Mutating a minibinder against pyruvate synthase subunit porA

The target is pyruvate synthase subunit porA: MRKQRTMDGNTAAAYISYAFTEVAAIYPITPSSTMAELVDEWSSAGKENLFGKKVKVVEMQSEAGAAGTVHGSLRAGALTSTYTASQGLLLMIPNMYKIAGELLPTVFHVSARTISAASLNIFGDHSDVMAARQTGFVMLAEGSVQEVMDLSAVAHLSTLKGRLPFINFLMALERATNFKKSKCSITQN

The starting binder is: DDDYLYIPIYISRRMSRKDILRLVDFIVEFLKNRGRLEDRDVIFYIVKDNGLLRIRVDDGKMYILDN

Every structure and outcome here is a computational prediction, and none has been measured in an experiment.

1. What happens with P8N, D19E and L31Y, when the binder's helix residue L31 rests on target D150, strand residue P8 grazes target M139 to A141, and D19 makes no lasting contact? The mutant ranks better and becomes the parent sequence. Y31 reaches target L151 as well as D150, while N8 and E19 add no contacts. The larger ring may explain the gain, despite contacts lost at binder S12, L23 and F26.

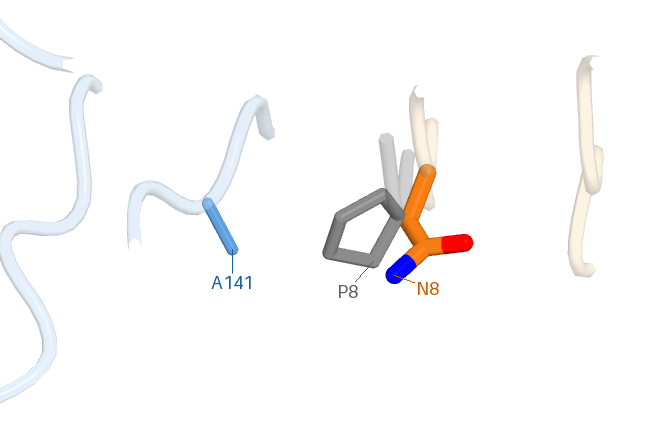
P8N beside target A141, with the old side chain gray, the new one orange and the target blue. Here and below, any dashes link polar atoms that lie close in one sampled model; the description keeps to bonds found in a majority of the models.

2. Binder loop residue S12 hydrogen-bonds to the backbone of target R133 and Q134, so what do N8S, S12N and the off-interface E38D do? Predicted affinity decreases. N12 lies against both target residues without those bonds, suggesting that serine's small hydroxyl fits this backbone better.

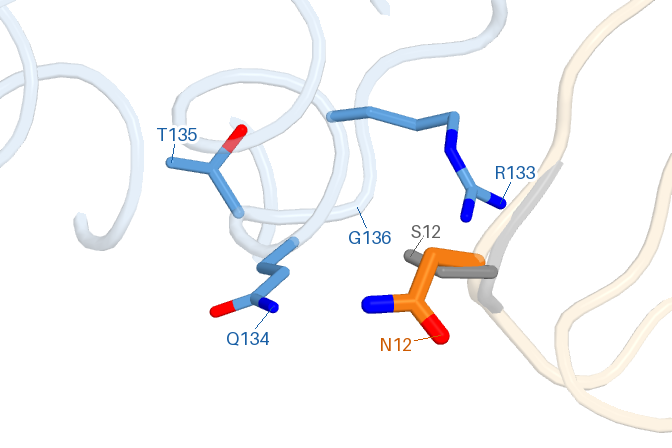
S12N with target R133 through G136.

3. How about N8R, R13Y and F30Y, where binder R13 bonds to the backbone of target A100 and G136, and F30 covers target D150, A153, V154 and L157? The ranking is about the same, and the parent sequence stays. In a shifted pose, R8 gains a backbone bond to target A141 and a salt bridge to target E147, but Y13 disengages and Y30 covers less. Gains and losses may cancel.

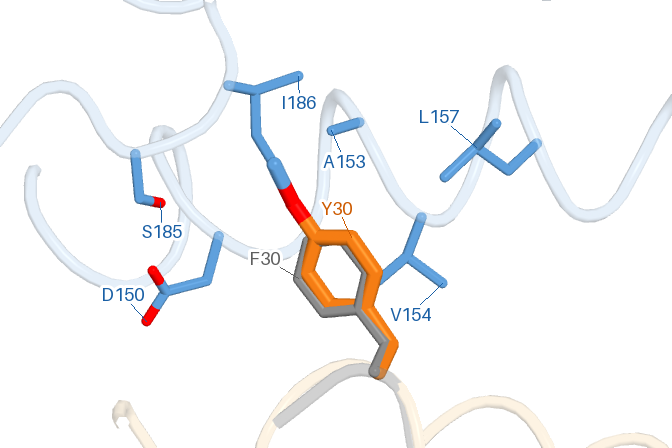
F30Y with target D150, A153, V154 and L157.

4. What follows from M15I, D39G and L65Y, when only the binder's loop residue M15 touches the target, at L164? This mutant is expected to be a stronger binder and becomes the parent sequence. The pose adjusts, I15 adds target V138, and binder E19 and L23 meet target L164 and F166, respectively. Branched isoleucine plausibly suits this hydrophobic patch, though the other mutations may contribute.

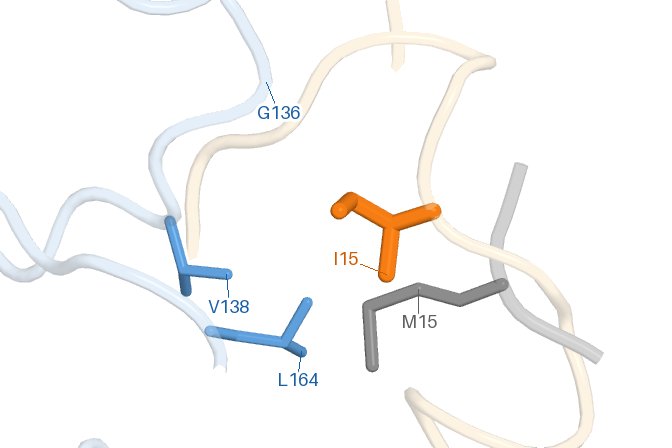
M15I with target G136, V138 and L164.

5. Binder S12 now touches target Q134, F26 lies along target L157, S158 and K161, and V47 meets target F123, so how do S12N, F26Y and V47A fare? They rank far worse. Y26 keeps its partners and N12 bonds to target Q134, but A47 loses target F123 and binder I11 loses its backbone bond to target R133. A disturbed loop and reduced packing could both matter.

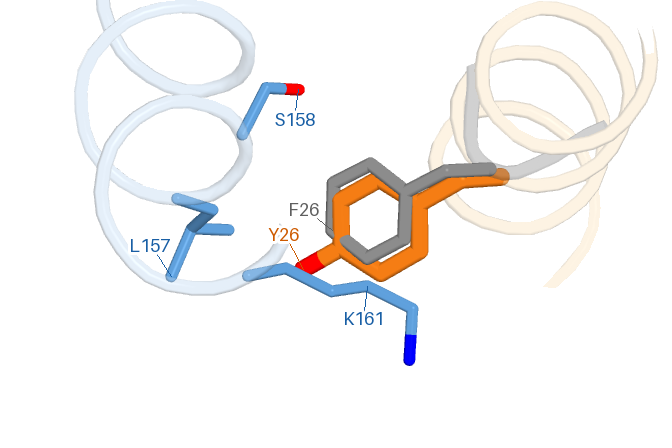
F26Y with target L157, S158 and K161.

6. What of Y10T, R14K and Y31R, where binder Y10 pairs backbones with target M139 amid I122, M130 and A141, binder R14 bonds to target Q134, and Y31 covers target D150 and L151? Predicted affinity falls steeply, and no reliable pose emerges. Removing both aromatic rings probably sacrifices packing that threonine and arginine cannot replace.

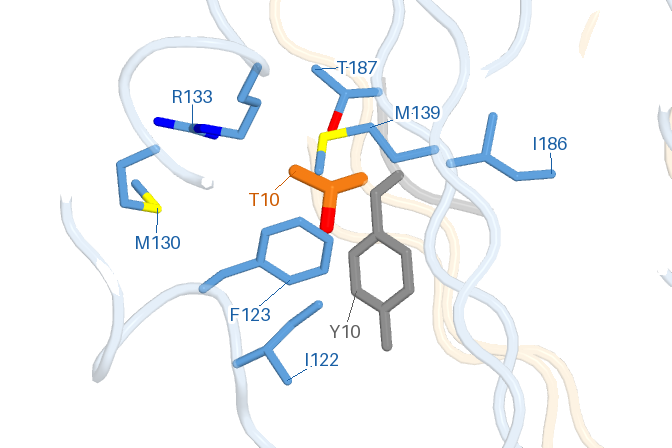
Y10T with target I122, M130 and M139.

7. How do I15L, E19V and Y31F compare, given that binder I15 and E19 share target L164 and Y31 sits on target D150 and L151? The mutant ranks much lower. The binder shifts, L15 lacks the contact with target V138, V19 only brushes target L164, and F31 keeps its partners. Looser loop packing or the missing hydroxyl may be responsible.

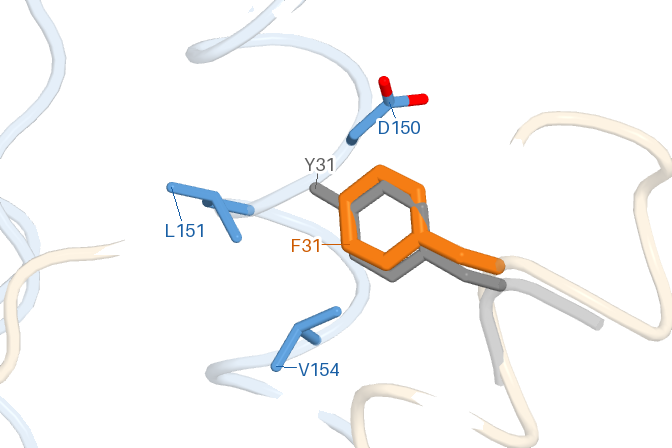
Y31F with target D150, L151 and V154.

8. Binder I27 touches target V154, and D49 forms a salt bridge with target R133, so what comes of F26Y, I27Y and D49H? They are predicted to weaken binding greatly, leaving the pose uncertain. Histidine gives up the negative charge facing the arginine, and a tyrosine at 27 may crowd the helices.

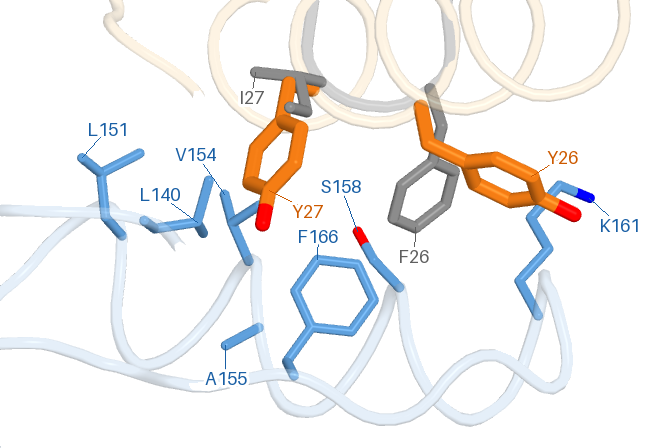
F26Y and I27Y laid onto the parent's pose, near target V154, S158, K161 and F166.

9. What do S12Q, E19D and R36K do, when binder S12 meets target Q134, E19 meets target L164, and R36 touches target Q146 while pairing with D150? The mutant ranks far lower. K36 retains the salt bridge alone, the shorter D19 loses contact, and Q12 lies on target R133 and Q134 as binder I11 loses its backbone bond. Preserving charge appears insufficient when side-chain shapes change.

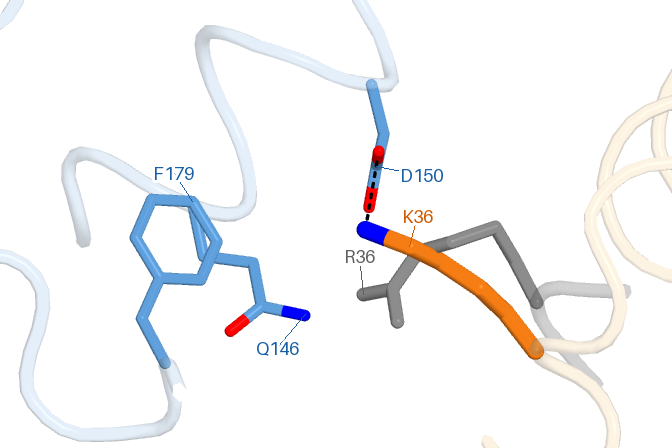
R36K with target Q146 and D150.

10. And Y10F, I15V and F26Y, at binder positions facing target M139, V138 and L157, respectively? Predicted affinity is essentially unchanged, so the parent sequence stays. F10 and Y26 keep their predecessors' contacts, while V15 holds target V138 and trades L164 for G136. The rings and the branched side chain seem to matter more than these hydroxyls.

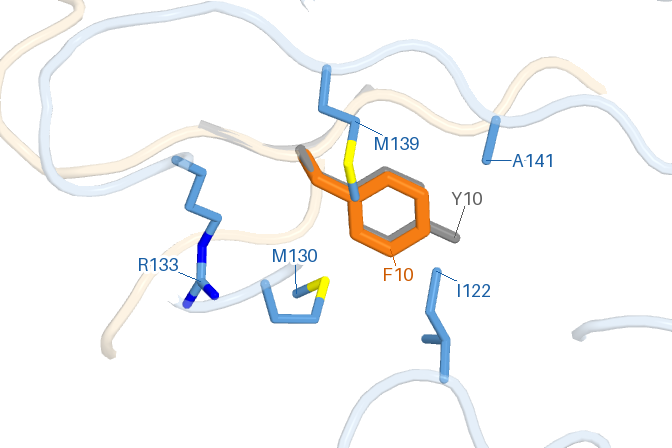
Y10F with target I122, M130, M139 and A141.

11. What about Y10M, S12A and Y31F, which alter the binder's contacts around target M139, Q134 and D150? A much weaker binder is expected. M10 keeps the backbone pairing but loses target I122, M130 and A141, and binder I11 loses its bond to target R133. New contacts, including F31 with target E147, apparently cannot compensate; flexible methionine may be a poor substitute for a broad ring.

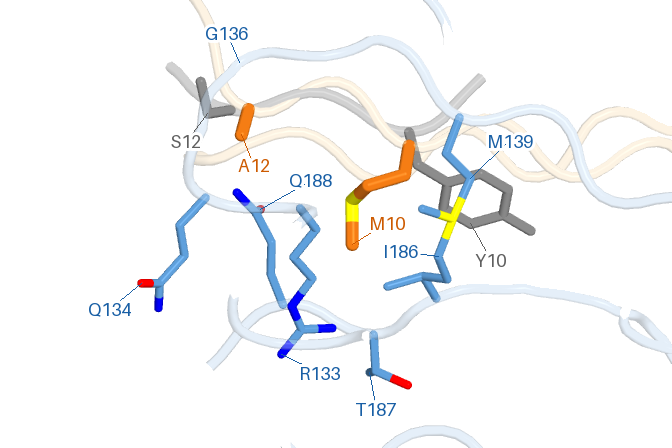
Y10M and S12A with target R133, Q134 and M139.

12. Along the binder's helix, I27 touches target V154, F30 touches target A153, V154 and L157, and R34 has no steady partner, so what do I27T, F30Y and R34Q bring? The mutant ranks higher and becomes the parent sequence. T27 and Y30 keep the same partners and Q34 remains free, so the contacts do not explain the gain.

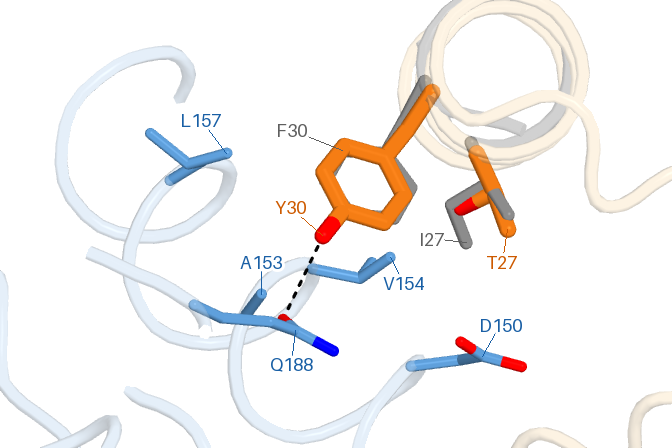
F30Y and I27T with target A153, V154 and L157.

13. How do R22P, L23A and Y31F fare, with binder R22 off the interface, L23 against target F166, and Y31 on target D150 and L151? Predicted affinity decreases sharply. The pose moves and A23 no longer reaches target F166, while F31 keeps its contacts. Proline may also distort the helix, since it cannot donate a backbone hydrogen bond.

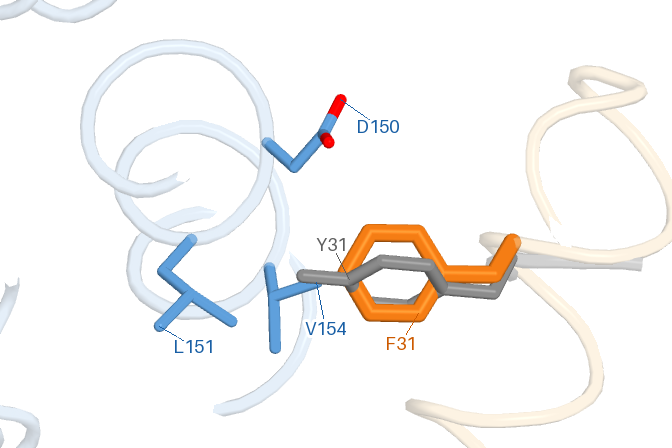
Y31F beside target D150, L151 and V154.

14. What results from I7M, R14H and L23S, where binder I7 touches target L151, R14 rests on target Y97 and G136 and bonds to Q134, and L23 meets target F166? The mutant ranks far worse and cannot be placed reliably. Histidine probably lacks arginine's reach, and serine offers an aromatic ring little hydrophobic surface.

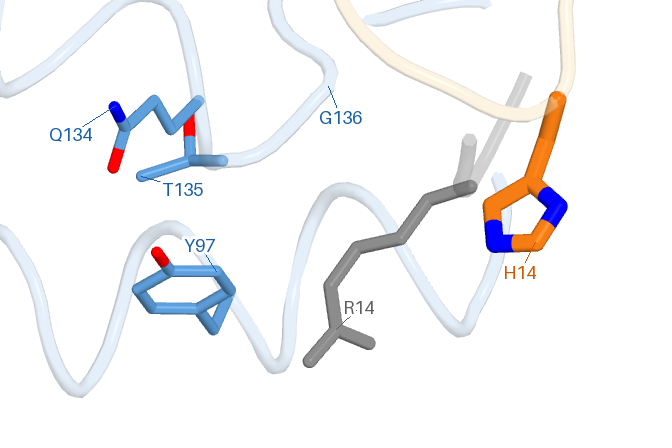
R14H with target Y97, Q134 and G136.

15. Binder S12 now bonds to the backbone of target R133, while L23 and Y30 cover hydrophobic target residues, so what do S12A, L23S and Y30N do? Binding is predicted to weaken markedly, with no dependable pose. Losing the loop's hydroxyl while making both helix contacts small and polar is a likely cause.

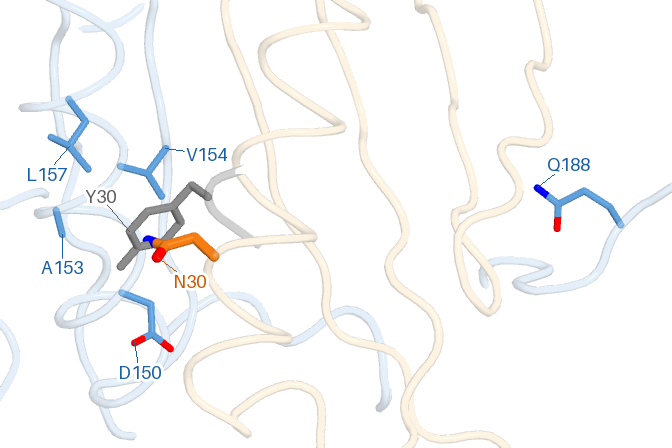
Y30N with target A153, V154 and L157.

16. What of I11R, L23E and Y30L, at binder positions resting on target V138, F166 and L157, respectively? This mutant ranks much worse, and its placement is unresolved. Burying charges against nonpolar side chains is probably costly, and leucine may cover less than the ring it replaces.

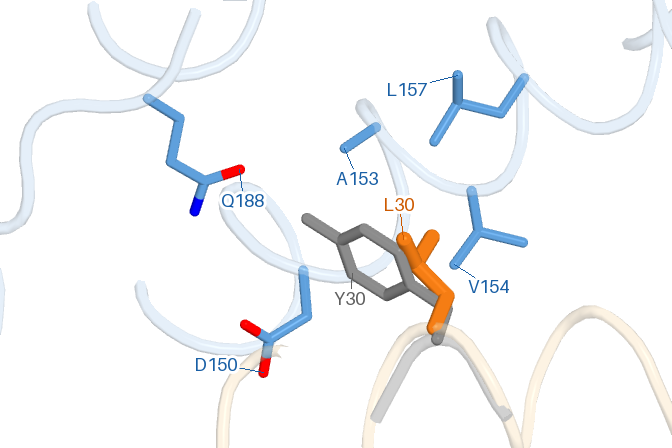
Y30L laid onto the parent's pose, near target A153, V154 and L157.

17. Where do Y10Q, S12Q and Y30I land, given binder Y10 on target M130, M139 and A141, S12 on target Q134, and Y30 on the target helix? They rank far below the parent sequence, without a trustworthy pose. The loss of both rings may strip away packing, and glutamine may be too long for the loop.

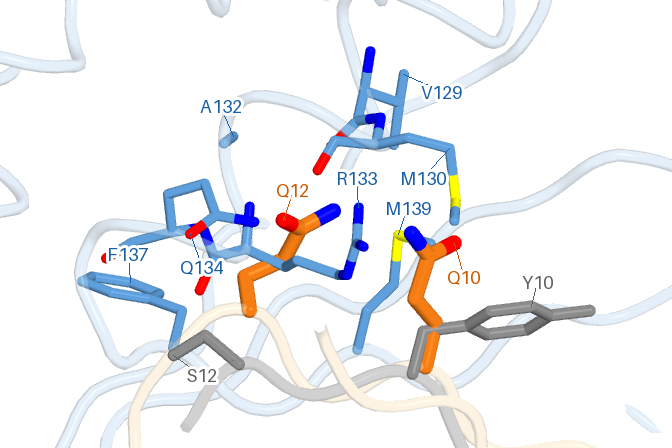
Y10Q and S12Q laid onto the parent's pose, near target M130, R133, Q134 and M139.

18. What follows from R14L, L23E and F26G, where the old side chains meet target Y97, F166 and L157, respectively? Predicted affinity drops greatly, and no clear pose forms. Leucine cannot make arginine's side-chain hydrogen bonds, glutamate brings charge to a hydrophobic patch, and glycine removes a ring and may loosen the helix.

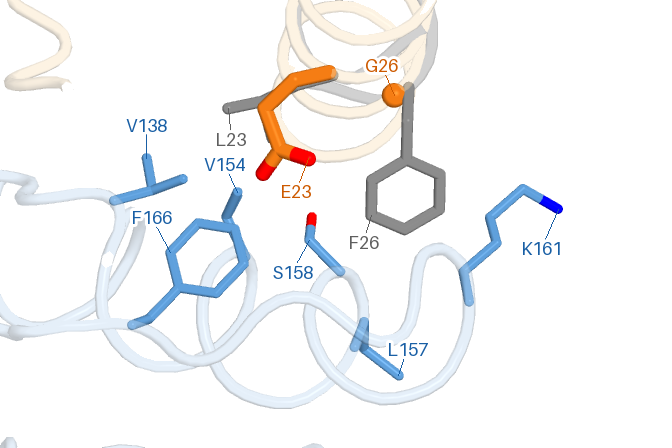
L23E and F26G laid onto the parent's pose, near target L157, S158, K161 and F166.

The best design is mutant 12, which ranks far better than the start and carries P8N, M15I, D19E, I27T, F30Y, L31Y, R34Q, D39G and L65Y: DDDYLYINIYISRRISRKEILRLVDFTVEYYKNQGRLEGRDVIFYIVKDNGLLRIRVDDGKMYIYDN

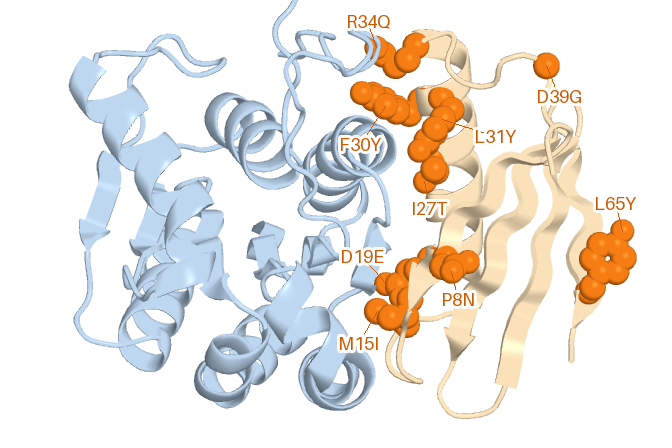
The final complex, with the target pale blue, the binder pale orange and the changed side chains as orange spheres.

What, then, does this target want? Because the mutations come in groups, each preference is an inference. The predictions favor a binder strand paired with target M139, carrying tyrosine or phenylalanine at position 10. In the following loop they favor I11, a small S12 and a long R14 to meet target R133 and Q134, with isoleucine or valine at 15 against target V138.

On the binder's helix, the predictions favor leucine at 23 against target F166, aromatic rings at 26 and 30 along target A153 to K161, and tyrosine at 31 over target D150 and L151, while threonine suffices at 27. Binder R36 and D49 supply complementary charges for target D150 and R133. The predictions disfavor removing the rings, replacing S12, putting small or charged residues at 23, and introducing proline or glycine into the helix.